# Antibody Fv variants against ClpS

The site on ClpS, the ATP-dependent Clp protease adapter protein, poses a mixed chemical problem. Nonpolar side chains from helices and a strand lie beside loops bearing acidic groups, an aromatic ring and exposed backbone. A binder has to cover the greasy surface while leaving the polar groups with partners or with access to water. All structures and outcomes described here are computed, and none has been measured.

Target sequence: MSEDTTLKPKTKTKTKLERPKLYKVLLVNDDYTPREFVTMVLKAVFRMSEETGYRVMLTAHRMGLAVVVVCTKDIAETKAKEAVDLAKEAGFPLMFITEPEE

Starting Fv: VH: QVQLVQSGAEVKKPGSSVKVSCKASGYTFISRAIHWVRQAPGQGLEWIGVIILGLDTTAYNQKFKGRATITADKSTSTAYMELSSLRSEDTAVYYCARYKGGFKSDKDALDVWGQGTLVTVSS VL: QIQLTQSPSSLSASVGDRVTITCSASSSVSYLYWYQQKPGKAPKAWIYKTSNLESGVPSRFSGSGSGTDYTLTISSLQPEDFATYYCQQYVGMLTTFGGGTKVEIK

This is the structural model for those sequences.
Amino acid sequence: MSEDTTLKPKTKTKTKLERPKLYKVLLVNDDYTPREFVTMVLKAVFRMSEETGYRVMLTAHRMGLAVVVVCTKDIAETKAKEAVDLAKEAGFPLMFITEPEE
Amino acid sequence: QVQLVQSGAEVKKPGSSVKVSCKASGYTFISRAIHWVRQAPGQGLEWIGVIILGLDTTAYNQKFKGRATITADKSTSTAYMELSSLRSEDTAVYYCARYKGGFKSDKDALDVWGQGTLVTVSS
Amino acid sequence: QIQLTQSPSSLSASVGDRVTITCSASSSVSYLYWYQQKPGKAPKAWIYKTSNLESGVPSRFSGSGSGTDYTLTISSLQPEDFATYYCQQYVGMLTTFGGGTKVEIK
Repeated sequence: MSEDTTLKPKTKTKTKLERPKLYKVLLVNDDYTPREFVTMVLKAVFRMSEETGYRVMLTAHRMGLAVVVVCTKDIAETKAKEAVDLAKEAGFPLMFITEPEE
Repeated sequence: QVQLVQSGAEVKKPGSSVKVSCKASGYTFISRAIHWVRQAPGQGLEWIGVIILGLDTTAYNQKFKGRATITADKSTSTAYMELSSLRSEDTAVYYCARYKGGFKSDKDALDVWGQGTLVTVSS
Repeated sequence: QIQLTQSPSSLSASVGDRVTITCSASSSVSYLYWYQQKPGKAPKAWIYKTSNLESGVPSRFSGSGSGTDYTLTISSLQPEDFATYYCQQYVGMLTTFGGGTKVEIK
């Protein structure tokens, strides 16, 4: 009995060159972490100018989230972890997350 | 106007627990952290801990670790501090205080305090 | 945890005197905060980020310092300045108060 399986075999062909998917690093607003610490992290980890960091921070405050950078998945996760680890070491609840850019 | 109104004075026996309430009004409750601070008679201020309501995150003074529990009920805009295994040295006025700070604020301070709740622990 | 040591624990001074209160931290802090408390009342925020006066604080008050050593100064003591003053710091979510300095008017 031929059970129809619409299961198609997953063909591993090298048919295509795809650029890596890009990921956003997002700064999450919180109502505790002081401005000076947030801007220090944005400058140290993401190499923002003071002015750019302030705008990103105000965007996160206003919108709940702000895009910090768009990069490859590995870089986004590494940078987000670096930023979160700085916050943890200092004892602040500051959070950065990643999500695909689509 | 921003207010923090605390529950009334309590008399407790050693070994029991107390739960002090702190009802907030006049601002968006989850937008500000709440600290708990106590003051024994004739003594200074002693920090107990903090709750950051938007993150549901707490931190405690190590001295009170294991005995203090800070919680909140967002639907009633009320924070709570529970202290267990009470001893006579826990006799104090207990304050809640709102933290003013965050990404946009130029100032950071415990800017609004409750009226205090006297907890007396005696045999 | 950072300890804050205030000195003196109490003092008496006359109206018009210059009064200086010190706060020493067990390790370096970025900013120091001061609170005023009058008997029977909750503390009030007084000086934030070392040297900035809260709204309504008279200009005779000042704060200064860096690293581990900080001061609150009253340039010309007034009768309404009778109170206990507390220094405070925080690192992340953790907060510490000093032991307090009681200021009495002679």

Binder residues carry H: for the heavy chain or L: for the light chain, and residues without a prefix belong to ClpS. Numbering is sequential along each chain and follows no antibody scheme. Each trial is compared with the working design, the best variant up to that point.

Trial 1. H:L55I, in CDR-H2, comes out ahead in the prediction and enters the working design. Isoleucine rests against D30 and P93 just as leucine does, while H:F103 in CDR-H3 gains a contact with T33. Branching closer to the backbone may fit this loop surface better, though the unchanged partners leave the reason uncertain.

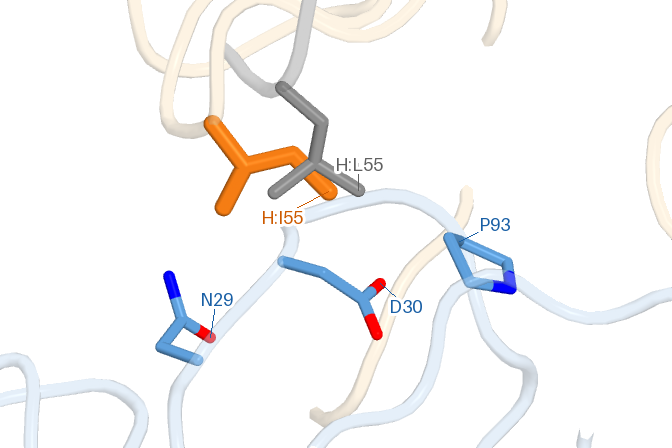
H:L55I beside N29, D30 and P93, with the old side chain in gray, the new one in orange and target residues in blue. Each close-up shows one of several predicted models, with close polar atoms joined by dashes; some don't hold up in repeat predictions, and the text doesn't count them.

Trial 2. H:G54L, also in CDR-H2, is predicted to be strongly deleterious and is dropped. The glycine has no lasting contact with ClpS, and the leucine variant cannot be placed reliably on the target. No lost side-chain contact accounts for this result.

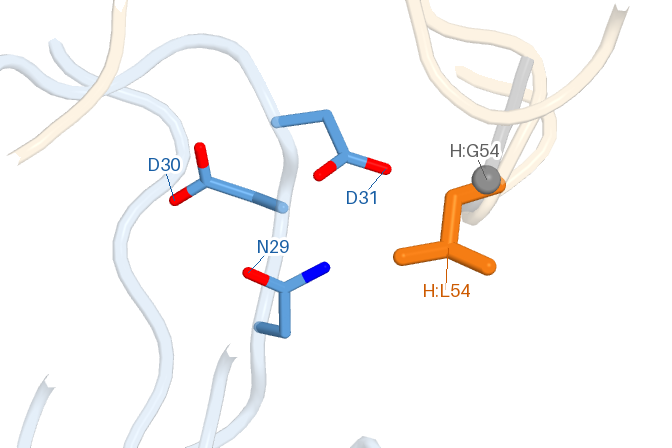
H:G54L overlaid on the earlier design's pose, near N29, D30 and D31.

Trial 3. With H:I30T/H:I55K, computed binding goes down sharply, and neither mutation is kept. H:I30 in CDR-H1 only grazes D31, whereas H:I55 lies against D30 and P93. The variant has no dependable binding geometry. Losing the nonpolar fit against P93 is a plausible cost, even with an acid nearby for lysine, but the two mutations cannot be separated.

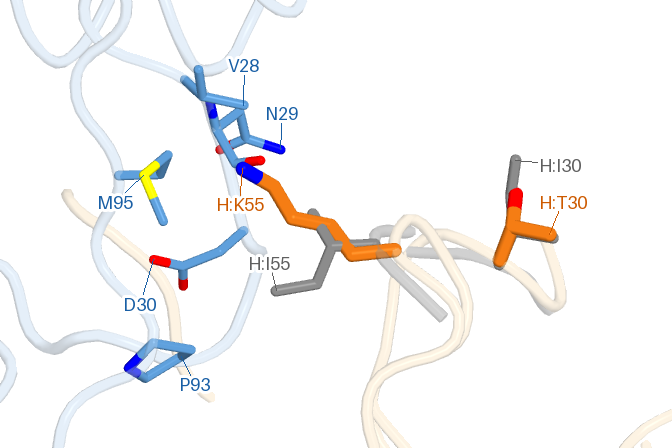
H:I30T/H:I55K overlaid on the earlier design's pose, with V28, N29, D30, P93 and M95.

Trial 4. L:V91S, in CDR-L3, is expected to help and joins the working design. Both valine and serine make only glancing contact with A90, so the contacts do not explain the gain. A smaller, polar residue may suit the conformation of the loop.

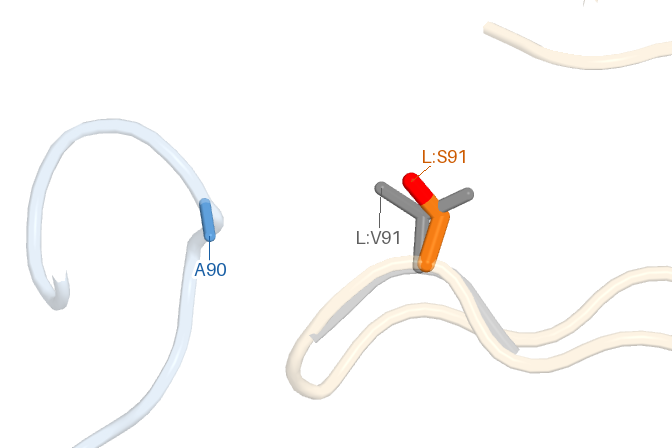
L:V91S next to A90.

Trial 5. H:G54L, now on the background containing L:V91S, is predicted to be neutral and is not adopted. Leucine reaches N29, D30 and D31, which glycine does not, yet the added contact brings no clear advantage. The contrast with trial 2 suggests that the effect of this mutation depends on the rest of the Fv.

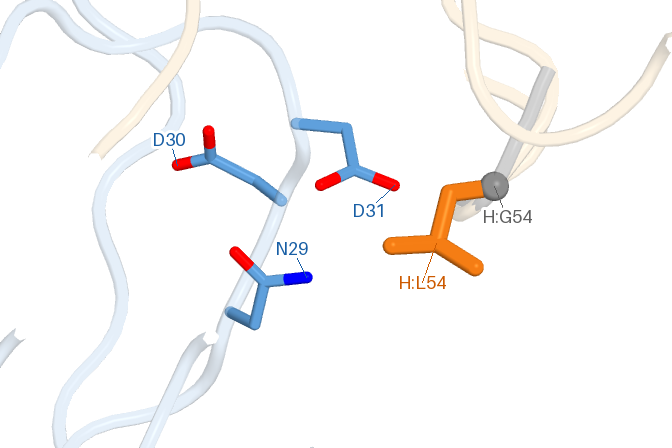
H:G54L with N29, D30 and D31.

Trial 6. The CDR-L3 variant L:G92L is predicted to bind far worse, so glycine stays. The glycine skims Y32, A90, G91 and F92, and with leucine the arrangement of the complex becomes uncertain. The loops probably approach too closely here to admit a bulky side chain.

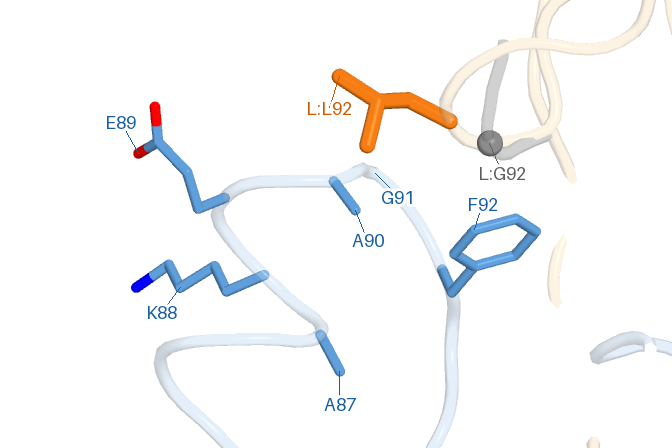
L:G92L overlaid on the earlier design's pose, alongside target residues A87 through F92.

Trial 7. H:R32Y/H:G54L is predicted to be beneficial, and both mutations pass into the working design. H:L54 again covers N29, D30 and D31, while neither arginine nor tyrosine at the CDR-H1 position steadily touches ClpS. In CDR-H3, H:K104 gains a salt bridge to D31 and leaves L58. H:F103 gives up D30 but adds contact with H61 and a backbone hydrogen bond to R35. Since H:G54L alone is neutral on this background, H:R32Y appears to contribute indirectly, either by itself or together with the leucine.

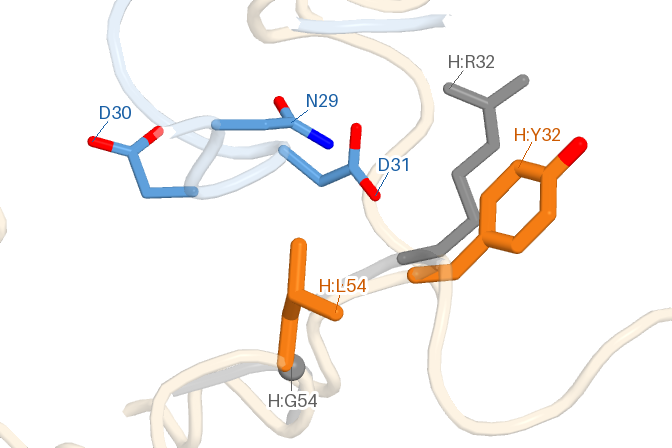
H:R32Y/H:G54L, shown with N29, D30 and D31.

Trial 8. H:G102R, in CDR-H3, comes out far behind in the prediction and is discarded. The glycine runs lightly along the target from D31 to R35, and the arginine variant finds no well-defined placement. Crowding is a likely cause, perhaps compounded by repulsion from R35.

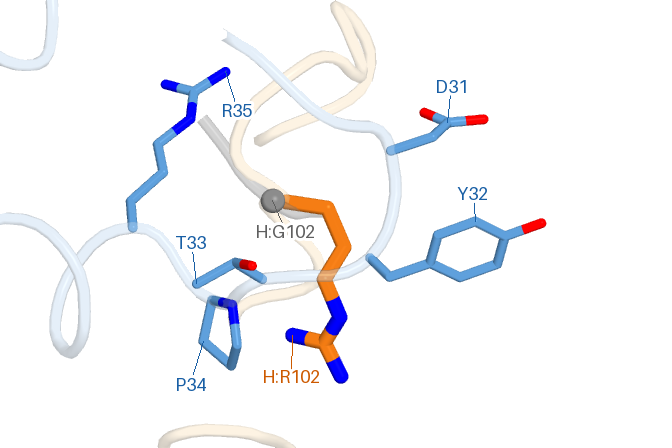
H:G102R beside D31, Y32, T33, P34 and R35.

Trial 9. H:F103Y is expected to hurt badly, and phenylalanine is retained. Its ring occupies a largely nonpolar pocket formed by L27, V28, N29, V38, M57, A60, H61 and L94. Tyrosine hydrogen-bonds to the V28 backbone but loses L27, A60 and L94. In addition, H:K104 trades its D31 salt bridge for a bond to that residue's backbone, and H:D106 comes near the like charge of E36. The hydroxyl seems to keep the ring from seating fully, at a cost its hydrogen bond does not repay.

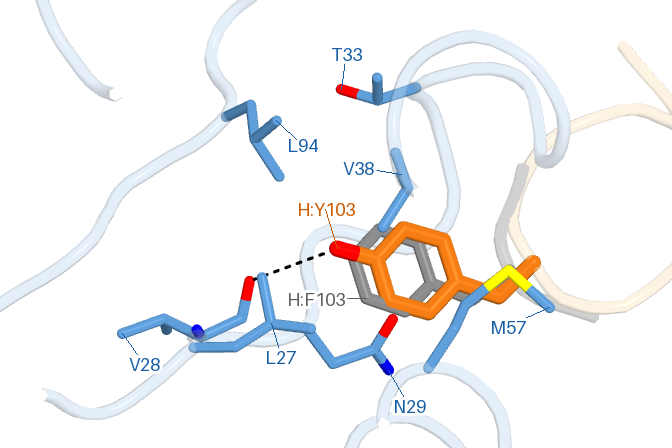
H:F103Y among L27, V28, N29, T33, V38, M57 and L94.

Trial 10. H:D108S, in CDR-H3, leaves computed binding about level and is not carried forward. Aspartate leans on P34, whereas serine hardly reaches it, and H:G102 gains a main-chain hydrogen bond with Y32. These small changes may offset each other.

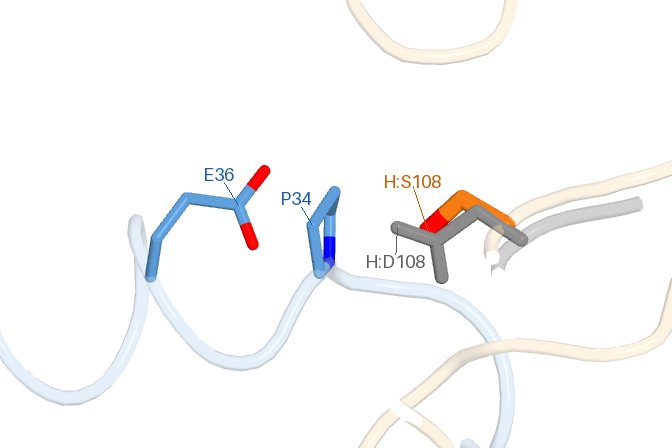
H:D108S near P34 and E36.

Trial 11. For H:S105T/H:D106Y in CDR-H3, computed binding goes down steeply, and the working design stands. Both original residues just brush R35, and the variant gives no trustworthy model of the complex. Added bulk could be responsible, as could removal of an acid that pairs with R35 in the starting design, but neither mutation is tested alone.

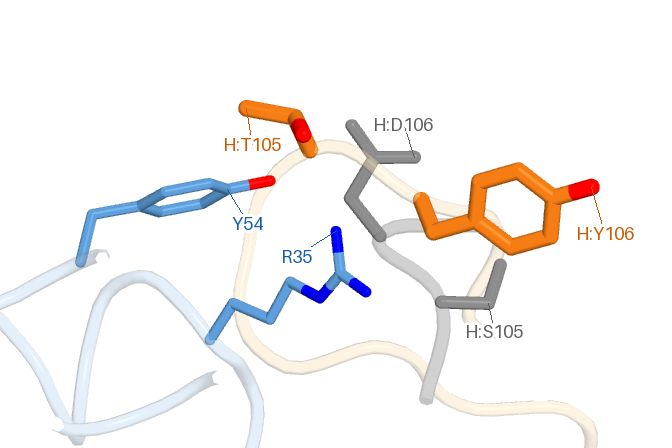
H:S105T/H:D106Y overlaid on the earlier design's pose, with R35 and Y54.

Trial 12. H:K104Y, in CDR-H3, is predicted to bind worse and is set aside. Lysine forms a salt bridge with D31, touches H61 and bonds to R35 through its backbone. Tyrosine instead lies against Y54, M57, L58 and H61 and hydrogen-bonds to the Y54 backbone. Among other shifts, H:Y99 loses its hydrogen bond to Y32. The broader packing apparently fails to make up for the lost polar interactions.

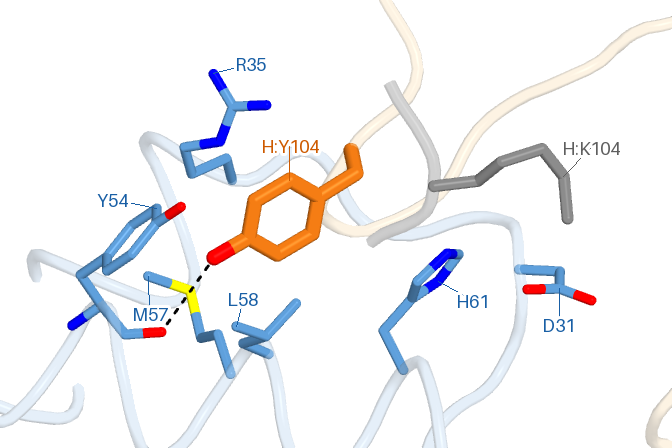
H:K104Y with D31, R35, Y54, M57, L58 and H61.

Trial 13. H:F103T is predicted to be highly deleterious and is not kept. Threonine makes hydrogen bonds with N29 and H61 and still touches M57, but it loses the ring's contacts with L27, V28, V38, A60 and L94. The bond from H:Y99 to Y32 also disappears. As in trial 9, new hydrogen bonds seem a poor substitute for filling the pocket.

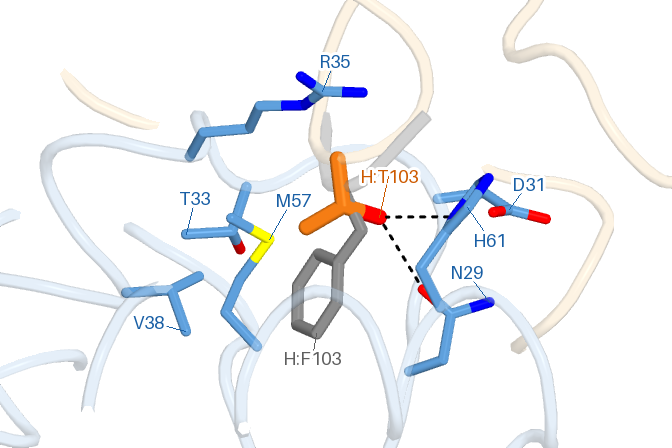
H:F103T among N29, D31, T33, R35, V38, M57 and H61.

Trial 14. H:D108N comes out about even in the prediction, so aspartate remains. Asparagine replaces the firmer contact on P34 with faint ones to P34 and E36. Together with trial 10, this suggests that the negative charge matters little here.

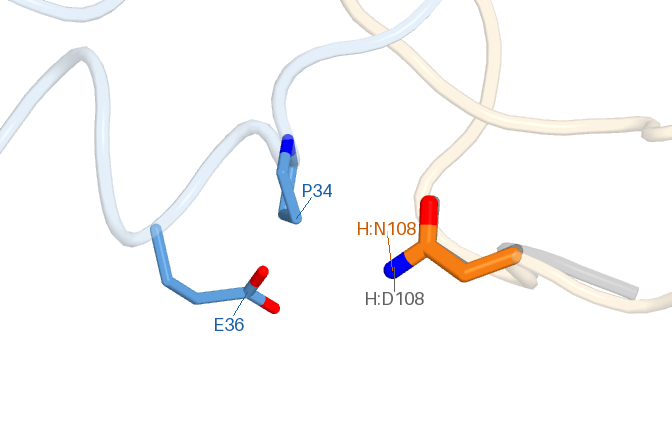
H:D108N beside P34 and E36.

Trial 15. L:M93D, in CDR-L3, is expected to hurt severely and is left out. Methionine lies against Y32 and P93, with its backbone hydrogen-bonded to that of G91. The aspartate variant cannot be positioned with any certainty. A short, charged side chain is probably a poor cover for these rings and is costly to remove from water.

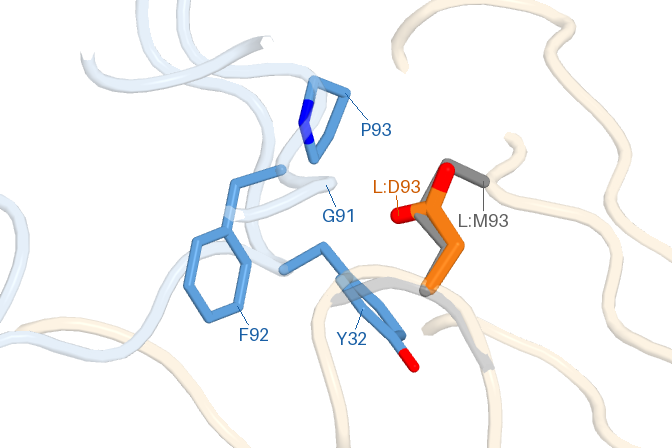
L:M93D overlaid on the earlier design's pose, near Y32, G91, F92 and P93.

Trial 16. H:S105I/H:D108G falls far behind in the prediction, and neither mutation is adopted. The two positions lose their respective contacts with R35 and P34. H:F103 also loses H61 and its bond to R35, and H:K104 loses the D31 salt bridge, although some new packing appears elsewhere. The pair may reshape or loosen CDR-H3, but the share of each mutation is unknown.

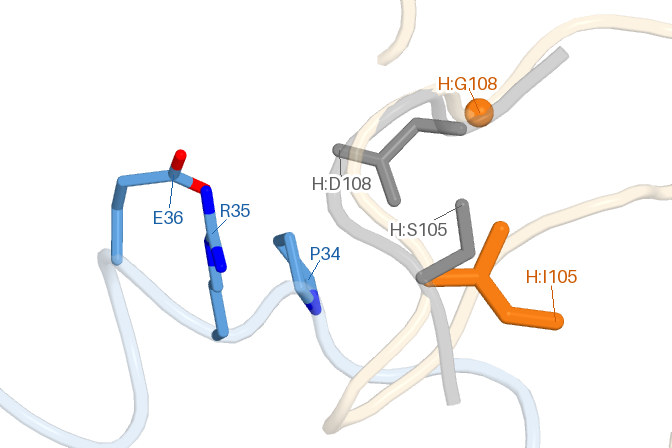
H:S105I/H:D108G with P34, R35 and E36.

Trial 17. The CDR-H3 variant H:Y99K is predicted to bind much worse, and tyrosine stays. H:Y99 sits against Y32 and hydrogen-bonds to its backbone, while the lysine variant has no reliable bound arrangement. A flexible, charged chain presumably cannot replace both the flat ring and its precisely held hydroxyl.

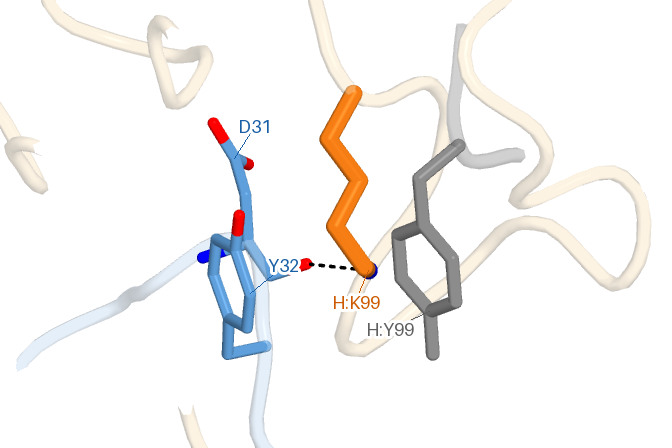
H:Y99K next to D31 and Y32.

The best design overall is the one from trial 7, which carries H:R32Y/H:G54L/H:L55I/L:V91S. It is predicted to bind far better than the starting Fv, and its interface is modelled with confidence.

Final Fv: VH: QVQLVQSGAEVKKPGSSVKVSCKASGYTFISYAIHWVRQAPGQGLEWIGVIILLIDTTAYNQKFKGRATITADKSTSTAYMELSSLRSEDTAVYYCARYKGGFKSDKDALDVWGQGTLVTVSS VL: QIQLTQSPSSLSASVGDRVTITCSASSSVSYLYWYQQKPGKAPKAWIYKTSNLESGVPSRFSGSGSGTDYTLTISSLQPEDFATYYCQQYSGMLTTFGGGTKVEIK

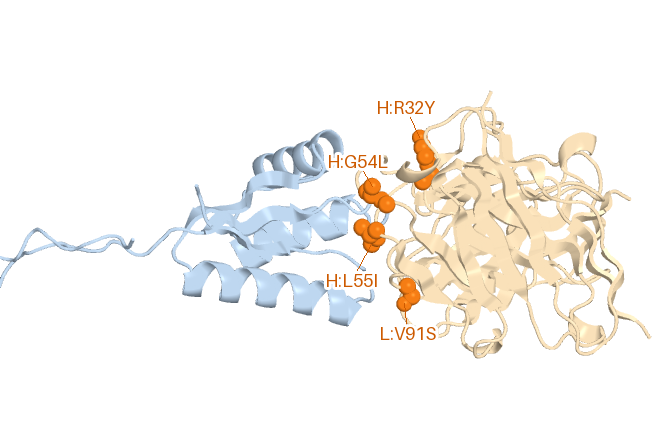
The whole final complex, with ClpS in pale blue, the Fv in pale orange and side chains that differ from the start as orange spheres.

The predictions favor an interface built around phenylalanine at H:103, which fills the nonpolar pocket better than tyrosine or threonine. Beside it, they favor lysine at H:104 to pair with D31. The surface around Y32 and P93 calls for tyrosine at H:99 and a nonpolar side chain such as methionine at L:93, supported by H:A33, H:I52 and isoleucine at H:55. Serine at L:91 and the combination of H:Y32 with H:L54 are also favored, for less direct reasons, while H:108 accepts aspartate, serine or asparagine.

The changes to avoid, according to the predictions, are bulky replacements for the glycines at H:102 and L:92, polar groups in the pocket, and charges at H:99 or L:93. Paired changes in the stretch from H:105 to H:108 also deserve caution, since these residues touch ClpS only modestly but may hold H:F103 and H:K104 in place.